Reshaping a nanobody against homogentisate 1,2-dioxygenase

Target, homogentisate 1,2-dioxygenase from Sphingomonas: MLLATLIALSLPQAAAASPACPATPVDLPRGMEQWRRPTAITAAATAAKPVLLTSGLAVRATLLPVSRVTFAAPPAKPGAATSHGGLFAFDVARAGRYRVALGSAAWIDVLRGTTPVASATHGHGPSCSTIRKMVDFDLKPGRHLLQIAGSEATVVTLMVTPVD

Starting nanobody: QVQLVESGGGLVQAGGSLRLSCAASGIIFRLSIMAWYRQDPGKQRALVARIYANGYTNYDDSVKGRFTISRDNAKNTVHLQMNSLKPEDTAVYYCNALDGESLDEYWGQGTQVTVSS

The site is mostly loops. Binder Arg50, Tyr52 and Tyr56 in CDR2 line target residues 70 to 74, while binder Ile33 bridges target Ala72 and Thr114. The backbones of binder Leu31 and Gly100 hydrogen-bond to that threonine, and CDR3 side chains cover target Ala47, Ala48, Gly113 and Leu145.

Numbering is sequential, not an antibody scheme. Each round makes swaps in the template, the best binder so far. All structures and outcomes are a model's predictions, not laboratory measurements.

Problem 1. Is the variant with arginine 50 to valine and alanine 53 to threonine predicted to bind better?

Solution. No, predicted worse. Valine still meets target Thr70, but the binder's Leu31 hydrogen bond and its Leu103 contact with target Ala47 disappear. New contacts elsewhere apparently do not compensate.

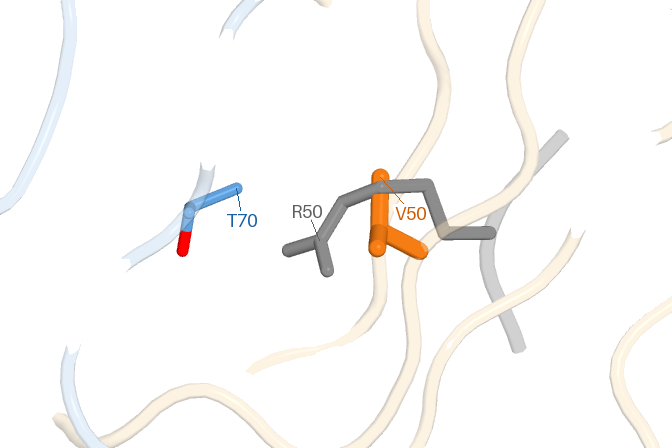
Arginine 50 to valine beside target Thr70, with the old side chain gray, the new orange and the target blue. The close-ups each come from a single predicted structure, whose polar contacts are dashed; the discussion ignores those that don't recur across predictions.

Problem 2. With tyrosine 56 to glutamate, would the complex be more or less stable?

Solution. More stable, as modelled, and the swap is kept. Glutamate still rests on target Pro74, binder Asn54 joins it, and binder Gly100 gains a hydrogen bond to target Thr114. Removing the ring may let the loops settle closer.

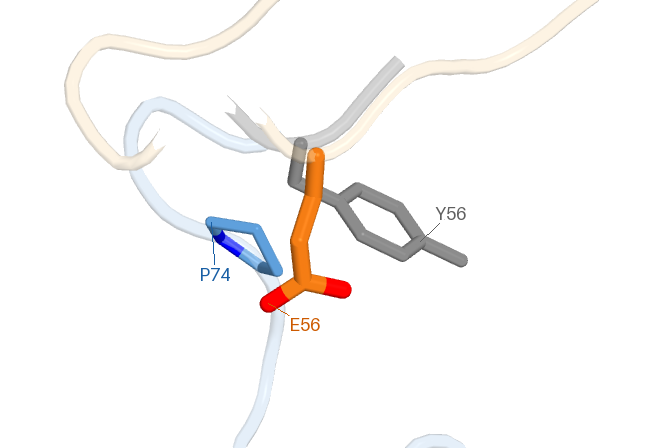
Tyrosine 56 to glutamate beside target Pro74.

Problem 3. How would a binder carrying leucine 103 to valine and aspartate 104 to alanine fare?

Solution. Likely better than the template, which it replaces. Valine keeps contact with target Ala47 and Gly113, and position 104 stays off the target, so the contacts leave the gain unexplained.

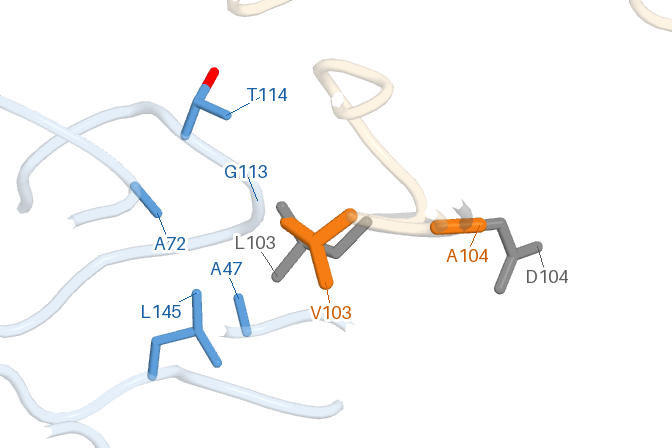
Leucine 103 to valine and aspartate 104 to alanine, with target Ala47 and Gly113.

Problem 4. Could arginine 50 to threonine and glutamate 56 to isoleucine cost the binder some grip?

Solution. Yes, the predicted grip loosens greatly. Isoleucine still touches target Pro74, but the short threonine misses target Thr70. Lost reach or lost charges could be responsible.

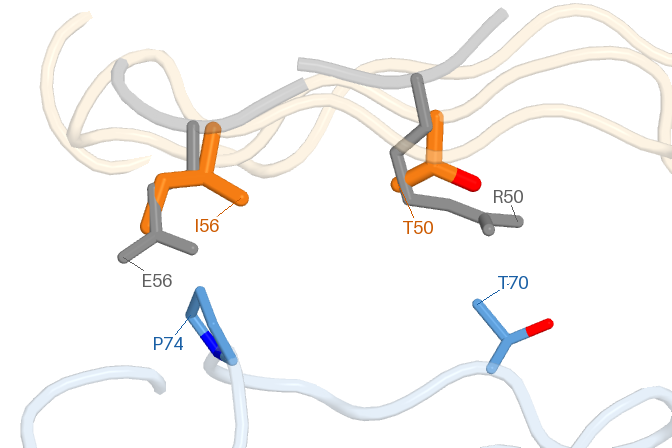
Arginine 50 to threonine and glutamate 56 to isoleucine, with target Thr70 and Pro74.

Problem 5. Do asparagine 54 to lysine, glutamate 56 to tyrosine, leucine 98 to phenylalanine and glutamate 101 to aspartate improve predicted binding?

Solution. No, predicted far worse, with no reliable placement. Undoing round 2 may contribute, as may a bulky ring where leucine meets target Ala72.

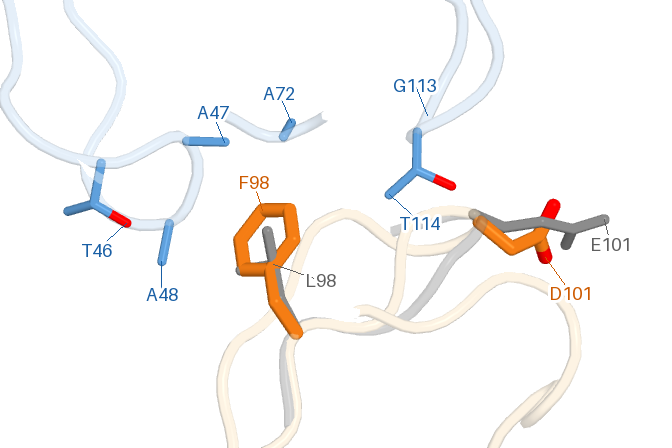
Leucine 98 to phenylalanine and glutamate 101 to aspartate, overlaid on the template's pose near target Ala72 and Gly113.

Problem 6. Would methionine 34 to leucine, tyrosine 52 to tryptophan, asparagine 58 to lysine and valine 103 to leucine make the complex more or less stable?

Solution. More stable by prediction, and all four carry forward. Tryptophan retains packing against target Ala73 and Pro74 and adds a hydrogen bond to the target's Phe71 backbone. Lysine grazes target Ser67, position 34 makes no lasting contact, and position 103 keeps its partners. Tryptophan plausibly helps, but is not tested alone.

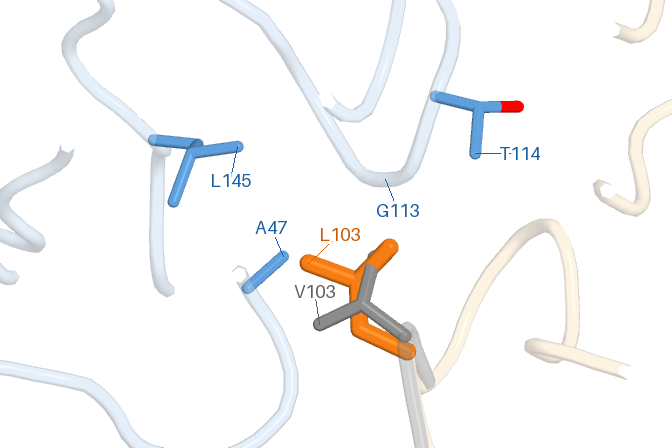
Valine 103 to leucine near target Ala47 and Gly113.

Problem 7. How would the binder fare with arginine 50 to threonine, asparagine 54 to leucine, glycine 100 to tyrosine and leucine 103 to threonine?

Solution. Likely far worse, and its position becomes uncertain. All four swaps alter contact residues, and tyrosine may crowd the spot where glycine bonds to target Thr114.

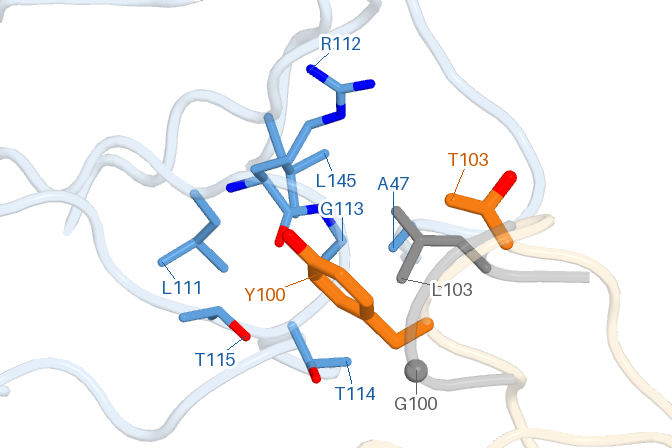
Glycine 100 to tyrosine and leucine 103 to threonine, overlaid on the template's pose near target Gly113 and Thr114.

Problem 8. Could leucine 31 to glycine, glutamate 56 to arginine, leucine 98 to glutamate and glutamate 105 to asparagine weaken the grip?

Solution. Yes, the computed grip loosens sharply, and no dependable pose emerges. Possible causes include reversing the charge beside target Pro74 and placing a carboxylate against the nonpolar target Ala48.

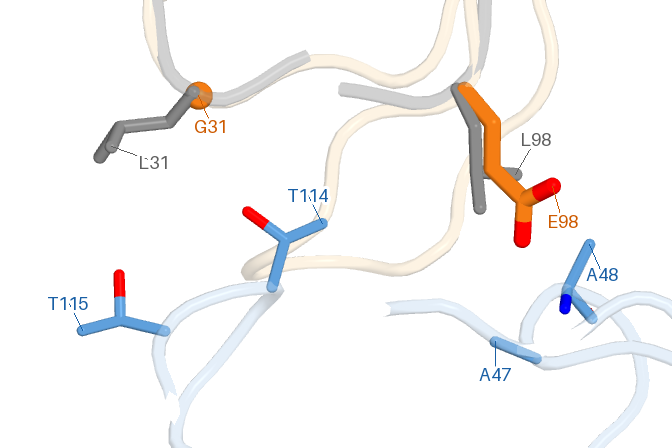
Leucine 98 to glutamate and leucine 31 to glycine, overlaid on the template's pose near target Ala48 and Thr114.

Problem 9. Do aspartate 99 to asparagine and leucine 103 to tyrosine give a better predicted binder?

Solution. No, predicted far worse. Tyrosine reaches target Leu145 and hydrogen-bonds to the target's Gly113 backbone. However, binder Leu31 and Gly100 lose backbone bonds to target Thr114, and binder Leu98 leaves target Ala48. The larger ring may displace its neighbors.

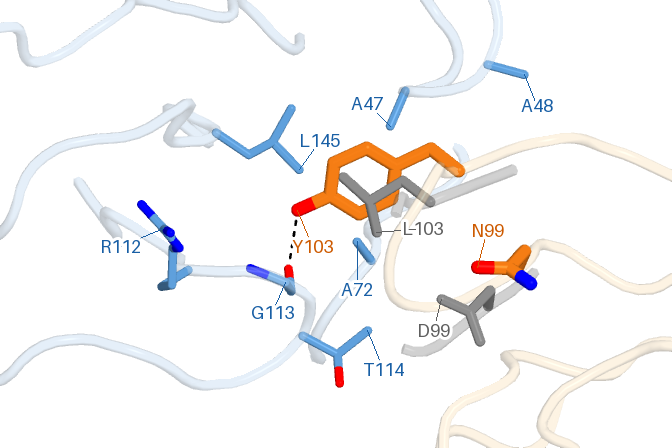
Leucine 103 to tyrosine and aspartate 99 to asparagine near target Gly113, Thr114 and Leu145.

Problem 10. With isoleucine 33 to proline, arginine 50 to phenylalanine, glycine 100 to histidine and glutamate 105 to lysine, would stability rise or fall?

Solution. Modelled stability falls steeply. The binder shifts, proline misses target Ala72, and binder Asn54 leaves target Pro74. Histidine preserves the backbone bonds to target Thr114, so these alone seem insufficient.

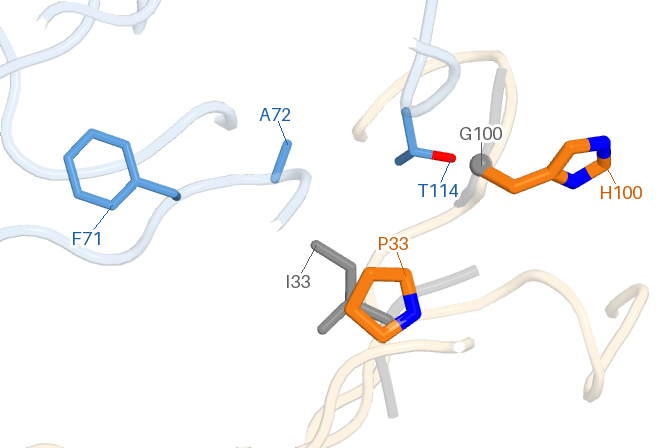
Isoleucine 33 to proline and glycine 100 to histidine near target Ala72 and Thr114.

Problem 11. How would isoleucine 28 to threonine, arginine 30 to serine, glutamate 101 to serine and serine 102 to threonine fare together?

Solution. Likely worse than the template. Of the original residues, only Glu101 brushes the target, yet binder Gly100 loses its hydrogen bonds to target Thr114. This suggests an indirect effect on loop shape.

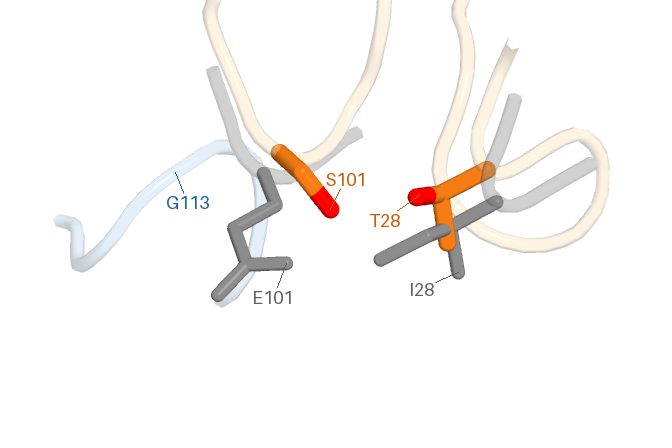
Glutamate 101 to serine and isoleucine 28 to threonine, with target Gly113.

Problem 12. Could isoleucine 33 to leucine, arginine 50 to tyrosine, aspartate 99 to asparagine and leucine 103 to glycine cost some grip?

Solution. Yes, the expected grip is far looser, with no trustworthy pose. Among other changes, glycine removes the side chain covering target Ala47 and Gly113.

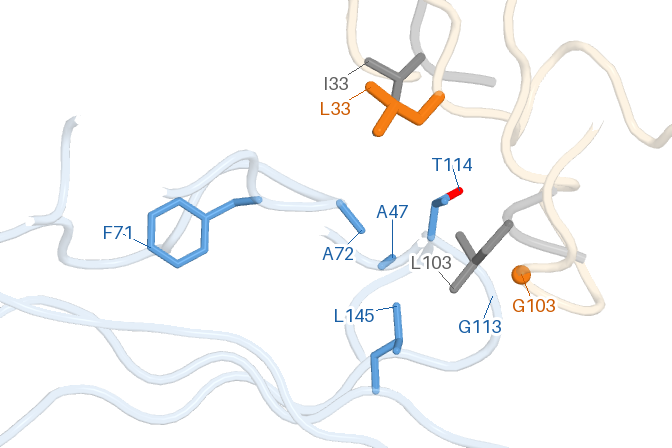
Leucine 103 to glycine and isoleucine 33 to leucine, with target Ala47, Ala72 and Gly113.

Problem 13. Is binding predicted to improve with isoleucine 33 to glutamate and leucine 103 to tyrosine?

Solution. No, predicted far worse, and the binder cannot be placed reliably. A charge may suit target Ala72 poorly, and the tyrosine also features in round 9's loss.

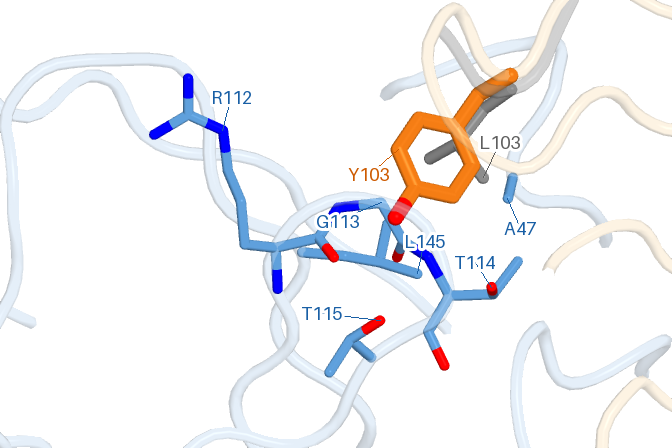
Leucine 103 to tyrosine, overlaid on the template's pose near target Ala47 and Gly113.

Problem 14. Would glutamate 56 to glycine, aspartate 99 to glutamate, glycine 100 to proline and leucine 103 to alanine leave the complex more or less stable?

Solution. Far less stable in the model, with uncertain geometry. Proline restricts the backbone and lacks an amide hydrogen, possibly disrupting bonding to target Thr114, while glycine and alanine offer less packing surface.

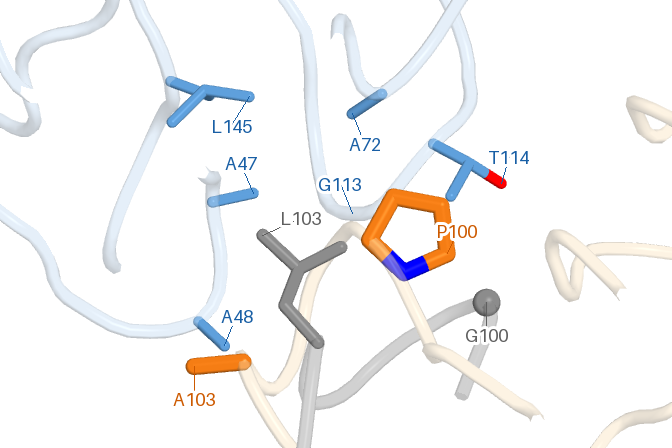
Leucine 103 to alanine and glycine 100 to proline, overlaid on the template's pose near target Ala47 and Thr114.

Problem 15. Were the binder to carry tryptophan 52 to leucine and leucine 103 to serine, how would it fare?

Solution. Likely far worse, without a convincing pose. Leucine's side chain cannot hydrogen-bond to target Phe71, and small, polar serine probably covers target Ala47 poorly.

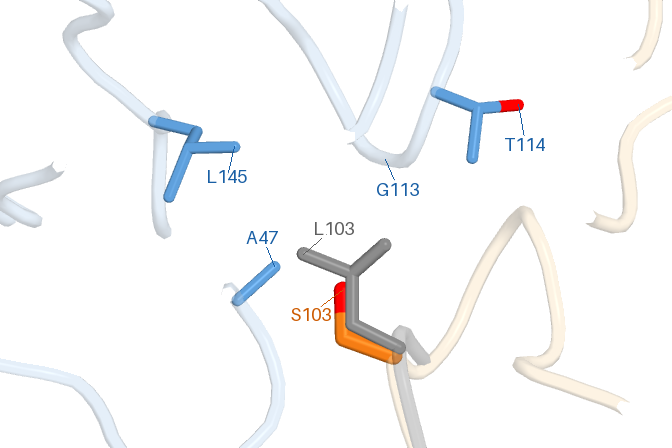
Leucine 103 to serine, overlaid on the template's pose near target Ala47 and Gly113.

Problem 16. Could isoleucine 33 to tyrosine loosen the grip?

Solution. No, the predicted grip stays about the same, and the template stands. Tyrosine keeps target Ala72 and trades target Thr114 for Thr70, while binder Leu98 adds target Ala47 and Ala72. Gains and losses may cancel.

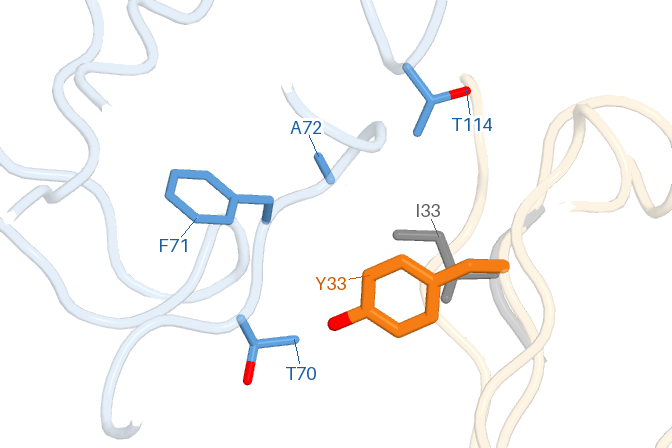
Isoleucine 33 to tyrosine near target Thr70, Ala72 and Thr114.

Problem 17. Is the isoleucine 33 to valine variant predicted to be the better binder?

Solution. Yes, predicted better, and it becomes the template. Valine gives up target Thr114 but keeps Ala72, which binder Leu98 now also touches, and binder Leu103 reaches target Leu145. Trimming a carbon may let CDR3 sit closer, although tyrosine shows that bulk can be accommodated.

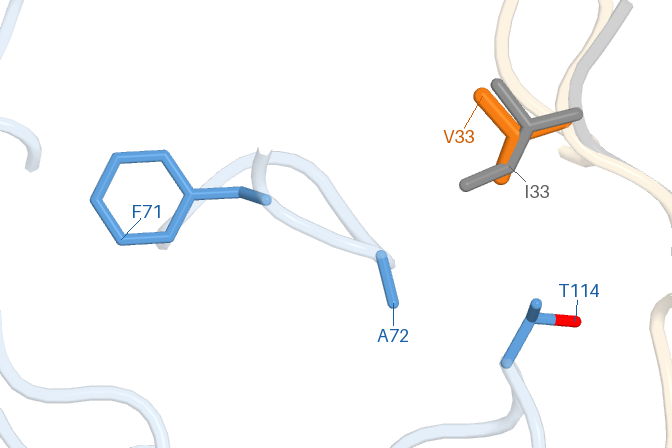
Isoleucine 33 to valine near target Ala72 and Thr114.

Problem 18. With arginine 50 to asparagine and leucine 98 to tryptophan, would the complex be more or less stable?

Solution. Less stable, as computed. Asparagine loses target Thr70, and tryptophan spreads over target Thr46, Ala47 and Ala48 but leaves Ala72. The wider coverage apparently fails to repay those losses.

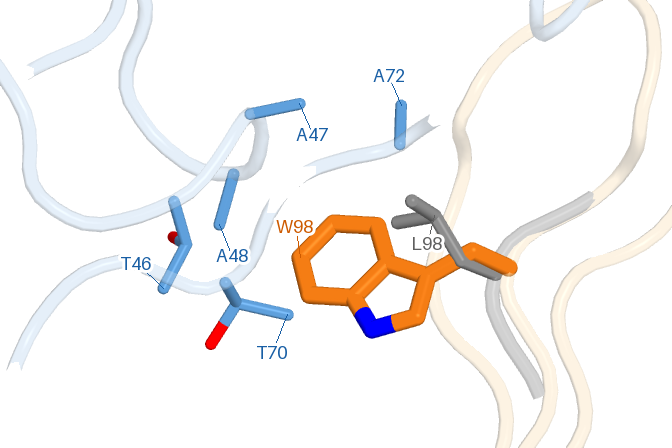
Leucine 98 to tryptophan near target Thr46, Ala47 and Ala48.

The best design comes from round 17 and is predicted to be far better than the start, with a confidently modelled interface. It carries Val33, Leu34, Trp52, Glu56, Lys58 and Ala104, with Leu103 restored.

Final sequence: QVQLVESGGGLVQAGGSLRLSCAASGIIFRLSVLAWYRQDPGKQRALVARIWANGETKYDDSVKGRFTISRDNAKNTVHLQMNSLKPEDTAVYYCNALDGESLAEYWGQGTQVTVSS

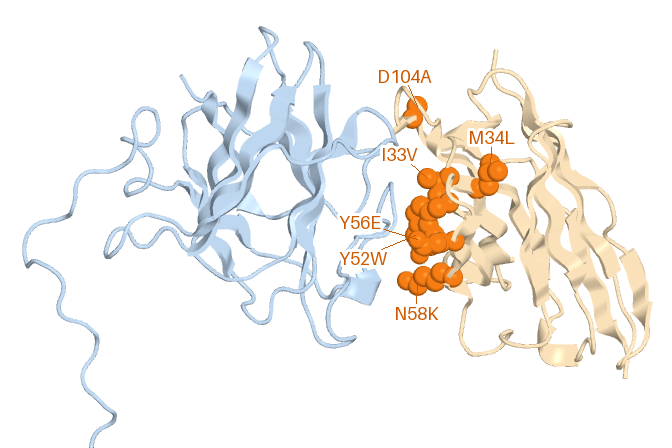
The final complex, with the target pale blue, the binder pale orange and side chains changed from the start as orange spheres.

The predictions favor moderate aliphatic side chains against this target's alanine-rich loops: binder Val33 and Leu98 on target Ala72, and leucine or valine at binder position 103 on target Ala47 and Gly113. In CDR2 they favor the long Arg50 against target Thr70, a hydrogen-bonding aromatic at 52 beside target Phe71, and Glu56 at target Pro74. Only the Val33 and Glu56 gains are isolated by single swaps.

They also favor preserving the backbone bonds from binder Leu31 and Gly100 to target Thr114. Judging from combined swaps, the binder changes to avoid are replacing Arg50 or Gly100, putting acidic residues at 33 or 98, enlarging 98, and making 103 tiny, polar or aromatic.